# Designing a minibinder against RspA

Our target is starvation sensing protein RspA, from Enterobacteriaceae.

Target sequence: MRNEDRCAEVFVTCPGRNFVTLKVTTDDGIVGLGDATLNGRELSVASYLRDHLCPQLIGRDAHRIEDIWQFFYKGAYWRRGPVTMSAISAIDMALWDIKAKAAGMPLYQLLGGASRKG

Starting binder: HNLADDPDARAILRVARRLGDTEAGMMLRALALRVLAMAVVAPTPEAARRLLRDARRLVRRYEEEGEDAEVVADELMRLSRRFYREYLG

Predicted starting complex, target first:
Amino acid sequence: MRNEDRCAEVFVTCPGRNFVTLKVTTDDGIVGLGDATLNGRELSVASYLRDHLCPQLIGRDAHRIEDIWQFFYKGAYWRRGPVTMSAISAIDMALWDIKAKAAGMPLYQLLGGASRKG
Amino acid sequence: HNLADDPDARAILRVARRLGDTEAGMMLRALALRVLAMAVVAPTPEAARRLLRDARRLVRRYEEEGEDAEVVADELMRLSRRFYREYLG
Repeated sequence: MRNEDRCAEVFVTCPGRNFVTLKVTTDDGIVGLGDATLNGRELSVASYLRDHLCPQLIGRDAHRIEDIWQFFYKGAYWRRGPVTMSAISAIDMALWDIKAKAAGMPLYQLLGGASRKG
Repeated sequence: HNLADDPDARAILRVARRLGDTEAGMMLRALALRVLAMAVVAPTPEAARRLLRDARRLVRRYEEEGEDAEVVADELMRLSRRFYREYLG
């Protein structure tokens, strides 16, 4: 089965302030991006993604976006916090970006995942 | 579906960008963005427009009528799950 999540990478970049970007790559090479930047909490969100959520994302069918959302939302001990919701939202955005690219519509920039204009 | 030309989509995105650091606010933001993504990949323009109209009504309850972000987020969750099940799952 193609379209499994093969790899998930978290990038923290500081061109003047911290940005957290999640990159999910499927086994057929489709890349989705998600914005996990949370002002004042960037490293916490990055750590949560890298250490807790991304390992559980690998091997899942990227098309089962609602199942993945419910899994992380229901499983999150801290689902009340902005850190957990920022991380879950970034995964969700990355998965929808993958699906949108099949339709020819890059989603990440449209939804404001990067502050720069394309 | 082209979100740039849809006034409901633009209104939803505008509100989502202003939501803050609370759990309920971030949940509402996440679900609003999710609905916009679903509209982009919807199987027909009619399905997309209906989804955006329904979502815009919910977001208006938060923005204009002062309804609690948690209540509106719960309603958006239900809307997104019904749409996913009907059109995308």

Every structure and outcome we discuss is a computational prediction, and none has been tested in the laboratory.

## Along the binder's second helix

We begin with R29H, A30L and A37P. In the starting binder, R29 grazes the target's D35 and S89, A30 rests on W69 and S89, and A37 lies against W96 and L107. Predicted affinity is lower, and the variant has no reliable placement. Proline, which disrupts helical hydrogen bonding, is a likely culprit, though we cannot separate the three substitutions.

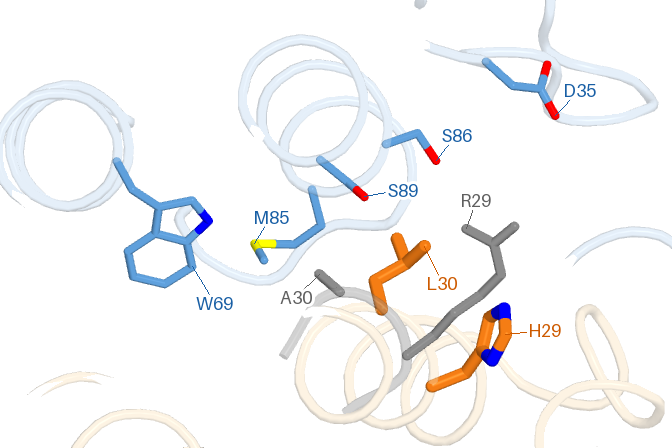
A30L and R29H near target D35, W69 and S89, with old side chains gray, new ones orange and target residues blue. Throughout, dashed lines are the polar contacts of just the one model drawn; the discussion ignores those that don't recur across predictions.

Next, take D21S and M26Q. The binder's loop residue D21 brushes target P82, while M26, in helix 2, sits against P82, M85 and S86. Computed binding goes up, so this variant becomes the parent, the design we build on. S21 still only brushes P82, and binder M77 loses contact with target W69, but Q26 meets the target's L38 and P82 and hydrogen-bonds to S86. An amide may suit this partly polar patch.

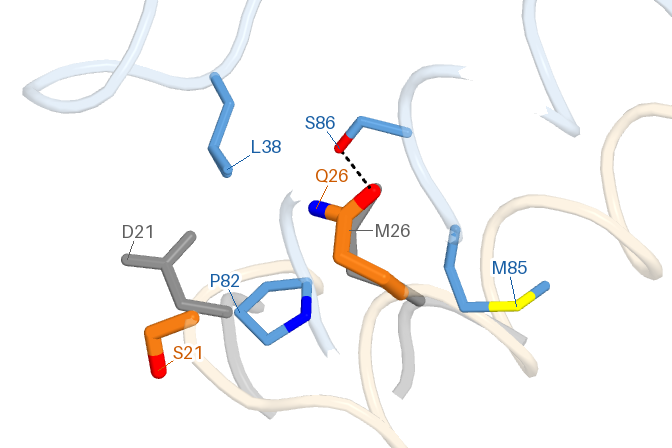
M26Q and D21S beside target L38, P82, M85 and S86.

Further along the helix come R34L and V41M. R34 forms salt bridges with the target's E66 and D92 and leans on W69; V41 touches target W96 and A100. The variant scores far below the parent. No dependable complex emerges, plausibly because leucine leaves those acidic residues without their positive partner.

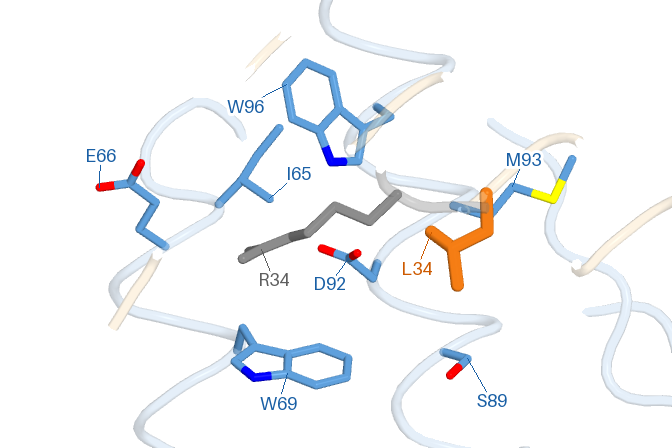
R34L among target E66, W69, D92 and W96.

Now consider N2H, L31G and V40W. N2, in the opening loop, has no lasting target contact, L31 touches the target's W69, and V40 its M105 and L107. The modelled interaction gets stronger, and we keep all three. G31 loses that contact and H2 just reaches target Q109. W40, however, spreads across the target's M105, L107, Q109 and L110 and hydrogen-bonds to the backbone of M105 and P106. Its broad ring and NH donor probably explain much of the gain. Elsewhere, binder R17 gains a hydrogen bond to the backbone of target L111, Q26 loses its bond to S86, and M77 returns to W69.

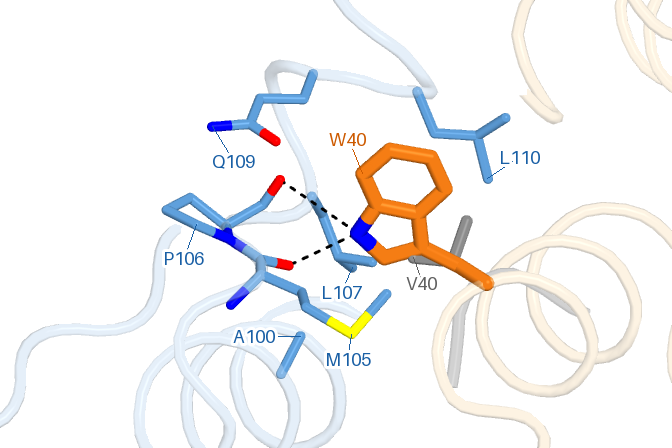
V40W with target M105, P106, L107, Q109 and L110.

## Around the target's E66, D92 and tryptophans

What about L3Q, E23I and R34Y? The binder's loop residue L3 skims target L110, E23 in helix 2 lies against R80 and G81, and R34 bridges E66 and D92. Computed binding goes down sharply, leaving no trustworthy pose. Tyrosine can donate a hydrogen bond, but that is presumably no replacement for a charge.

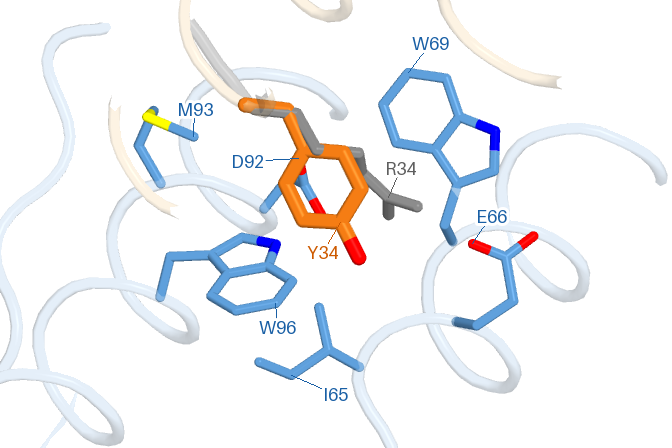
R34Y overlaid on the parent's pose, near target E66, W69 and D92.

E23A with R34Q alters the same contacts, with the target's R80 and G81 and with its acidic pair. This is a much poorer predicted binder, again without a credible placement. Glutamine is polar and flexible but neutral, which suggests polarity alone is insufficient at position 34, although losing E23 may also matter.

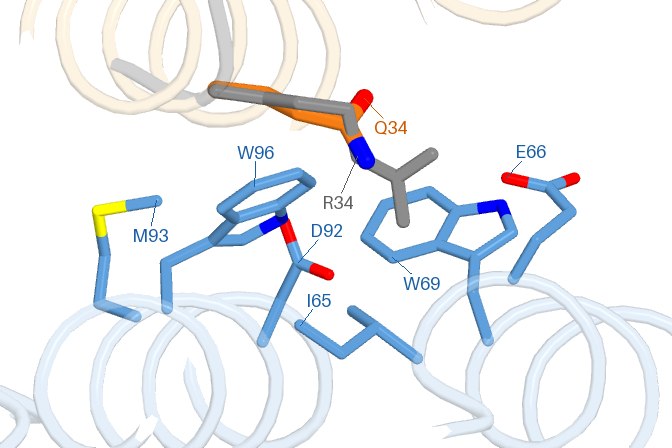
R34Q overlaid on the parent's pose, facing target E66 and D92.

We turn to A30P and A37P, replacing the alanines that face target W69 and S89, and W96 and L107, respectively. Predicted affinity is far lower, and the binder's position becomes uncertain. Proline has no backbone NH to donate, so two of them likely distort the helix carrying most of the interface.

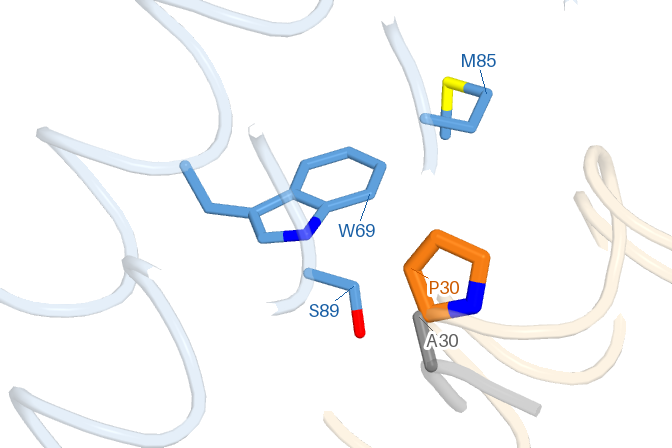
A30P beside target W69, M85 and S89.

The next variant pairs A37V with W40G. A37 nestles against the target's W96 and L107, and W40 covers its M105, L107, Q109 and L110. The modelled interaction gets much weaker, with no convincing complex. Glycine removes the whole ring, and branched valine may crowd the space alanine fits; either could be responsible.

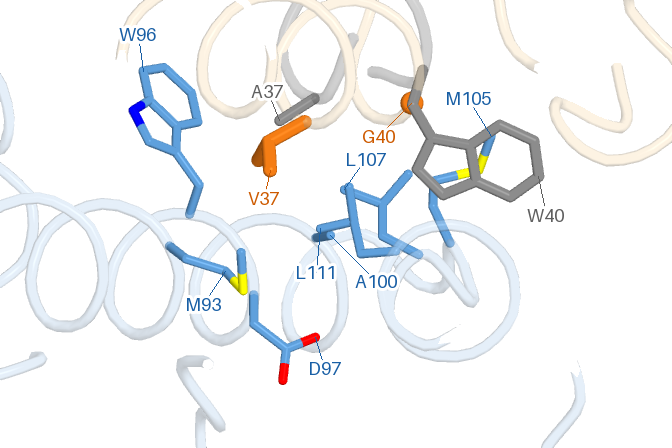
W40G and A37V near target W96, M105 and L107.

## The flanks of the interface

Here we have L3F and Q26M, the latter restoring the starting residue. In the parent, L3 lightly touches target L110 and Q26 rests on P82. The variant scores well below the parent, a large drop. F3 reaches the target's M105 and M26 meets its A36 and S86, but binder R17 loses its hydrogen bond to L111 and W40 leaves Q109. Those losses may outweigh the new packing. Glutamine again looks preferable at position 26, though neither comparison isolates it.

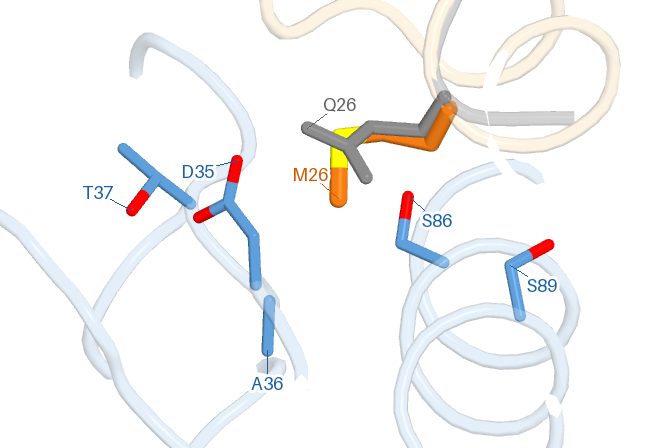
Q26M near target A36 and S86, with the parent overlaid on the variant's pose.

Over on the binder's fourth helix, M77L and R81M replace residues touching target W69 and E66, respectively. Computed binding goes down steeply, and we have no reliable pose to inspect. Removing a positive charge near E66 could be costly, as could trading flexible methionine for branched leucine.

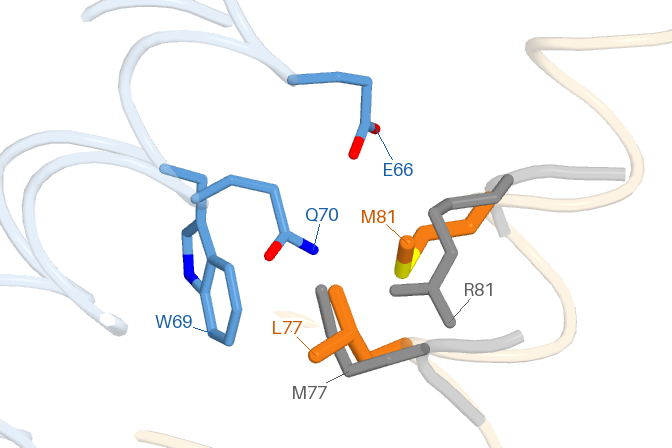
R81M and M77L opposite target E66, W69 and Q70.

Back on helix 2, we try A32I and V41L. A32 makes no persistent target contact, while V41 sits against the target's W96 and A100. Predicted affinity is much higher, and this is our new parent. I32 still has no steady partner, L41 now lies against target K99, and the binder shifts. Its L13 gains target L110, while R17 moves its hydrogen bond to the L110 backbone and rests on L111. Binder E23 leaves R80, and Q26 leaves P82. The benefit may come from this reseating, but the contacts do not tell us which substitution drives it.

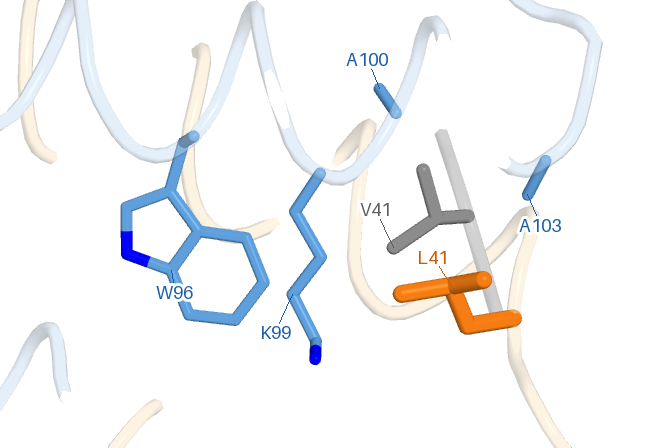
V41L among target W96, K99, A100 and A103.

## The target's D35 strand and its surroundings

In this pose, consider S21A, E23G and R34F. S21 touches target T37 and shares a backbone hydrogen bond with N39, E23 meets P82 and M85, and R34 keeps its salt bridges while lying against W96. The variant is a far poorer predicted binder and cannot be placed with confidence. Lost charge at position 34 is again our suspect, and glycine may also loosen the helix.

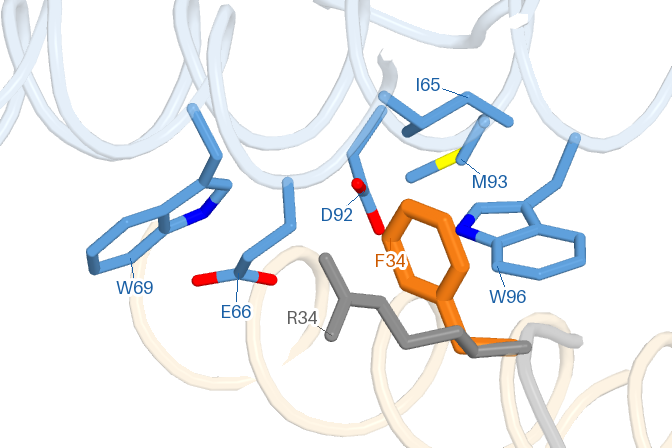
R34F overlaid on the parent's pose, among target E66, D92 and W96.

Then come R29S and M38S. R29 now forms a salt bridge with the target's D35 and lies along M93 and L111, while M38 contacts target W96. The modelled interaction weakens greatly, and no clear pose remains. Serine is probably too short to replace either side chain, and it offers D35 no charge.

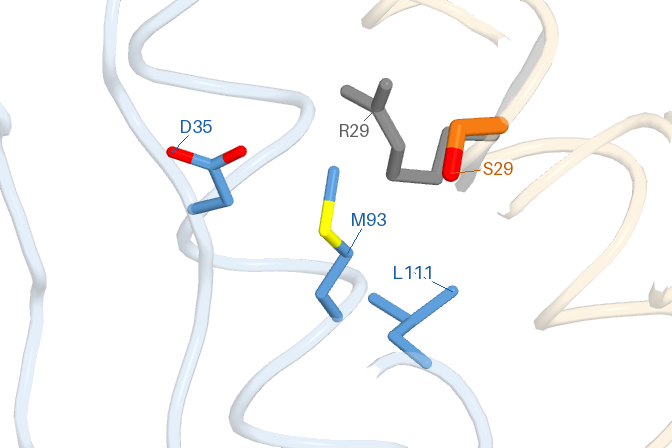
R29S overlaid on the parent's pose, beside target D35, M93 and L111.

What happens with A30F, M38L and M77Y? A30 faces the target's S89 and M93, M38 its W96, and M77 its W69. Predicted affinity is much lower. Yet F30 adds contacts with target D35 and A90, L38 retains W96, and Y77 hydrogen-bonds to W69. Notice what goes missing: binder Q26 loses the packing and hydrogen bond it has with D35 in the parent, and R17 comes off L111. The phenyl ring may be displacing a polar partner from D35.

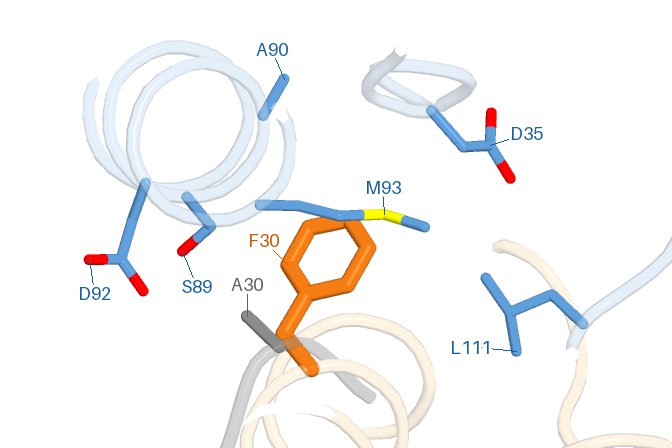
A30F with target D35, S89, A90 and M93.

Now take Q26H, M38W and D74F. Q26 hydrogen-bonds to the target's D35 and T37 backbone, M38 rests on W96, and D74, in helix 4, forms a salt bridge with target R80. This variant scores far below the parent, with no dependable placement. Phenylalanine cannot keep that salt bridge, and the rings at 26 and 38 may fit badly where flexible chains sit.

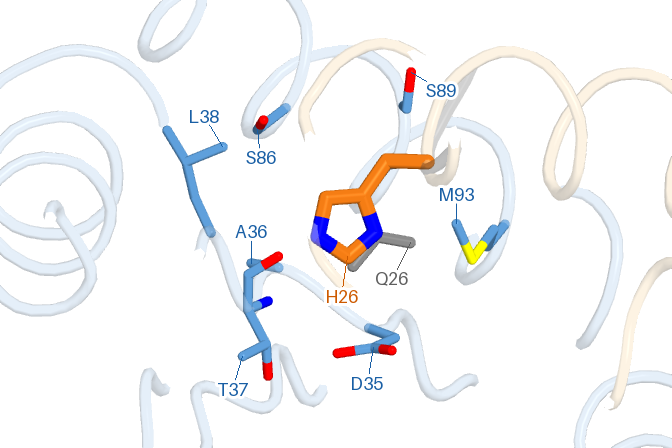
Q26H overlaid on the parent's pose, near target D35, T37 and M93.

Consider R14L, E23A and L41F. R14, in helix 1, has no stable target contact; E23 touches the target's P82 and M85, and L41 its K99. Computed binding goes down by a wide margin. A23 meets target G81, F41 spreads over W96, K99 and A100, and L14 gains no partner. Meanwhile, binder W40 loses its hydrogen bond to the A103 backbone and its contact with G104, and R81 loses its packing against E66. Perhaps the ring at 41 unsettles its neighbour W40.

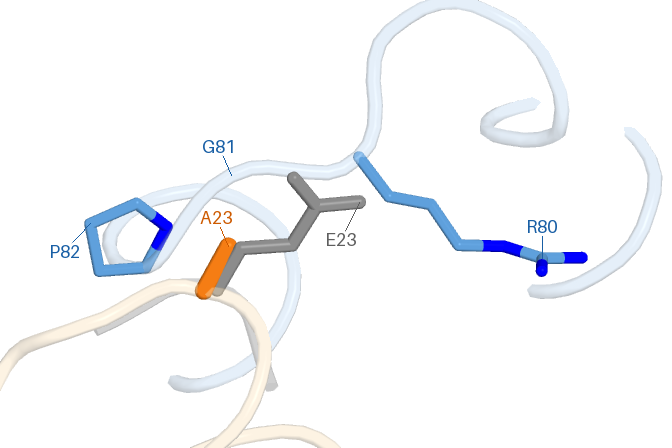
E23A near target R80, G81 and P82, with the parent overlaid on the variant's pose.

## The interface as a whole

Our best design carries N2H, D21S, M26Q, L31G, A32I, V40W and V41L, and its predicted affinity is far higher than that of the starting binder.

Its sequence: HHLADDPDARAILRVARRLGSTEAGQMLRAGILRVLAMAWLAPTPEAARRLLRDARRLVRRYEEEGEDAEVVADELMRLSRRFYREYLG

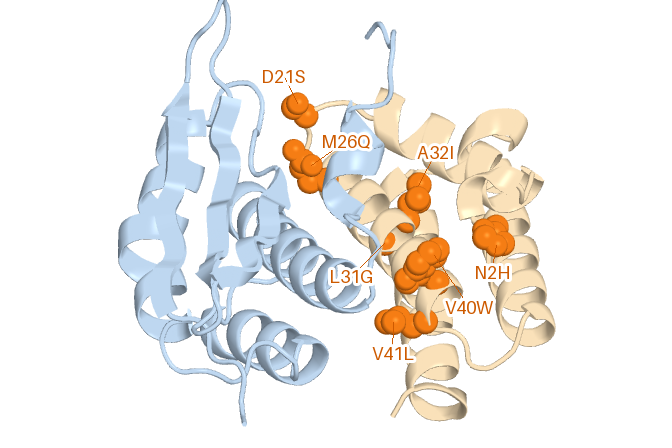
The final complex, with the target pale blue, the binder pale orange and substituted side chains as orange spheres.

So what does RspA want? Because substitutions always come in groups here, each preference is an inference. The predictions favor a continuous second helix with arginine at 34, facing the target's E66 and D92; every variant with a neutral residue there scores far lower. They also favor polar partners for target D35, namely glutamine at 26 and arginine at 29.

Between these long side chains, they favor small alanines at 30 and 37, with methionine at 38 against target W96. Further along, they favor tryptophan at 40, offering a broad surface and a hydrogen bond near target M105, and leucine at 41 beside K99. From the flanks, binder R17 holds the backbone of target L110, while D74, M77 and R81 meet the target's R80, W69 and E66.

The predictions argue against prolines in helix 2, bulk at 30, trimming away the side chains at 29 or 40, and giving up charged or hydrogen-bonding partners for extra hydrophobic contact.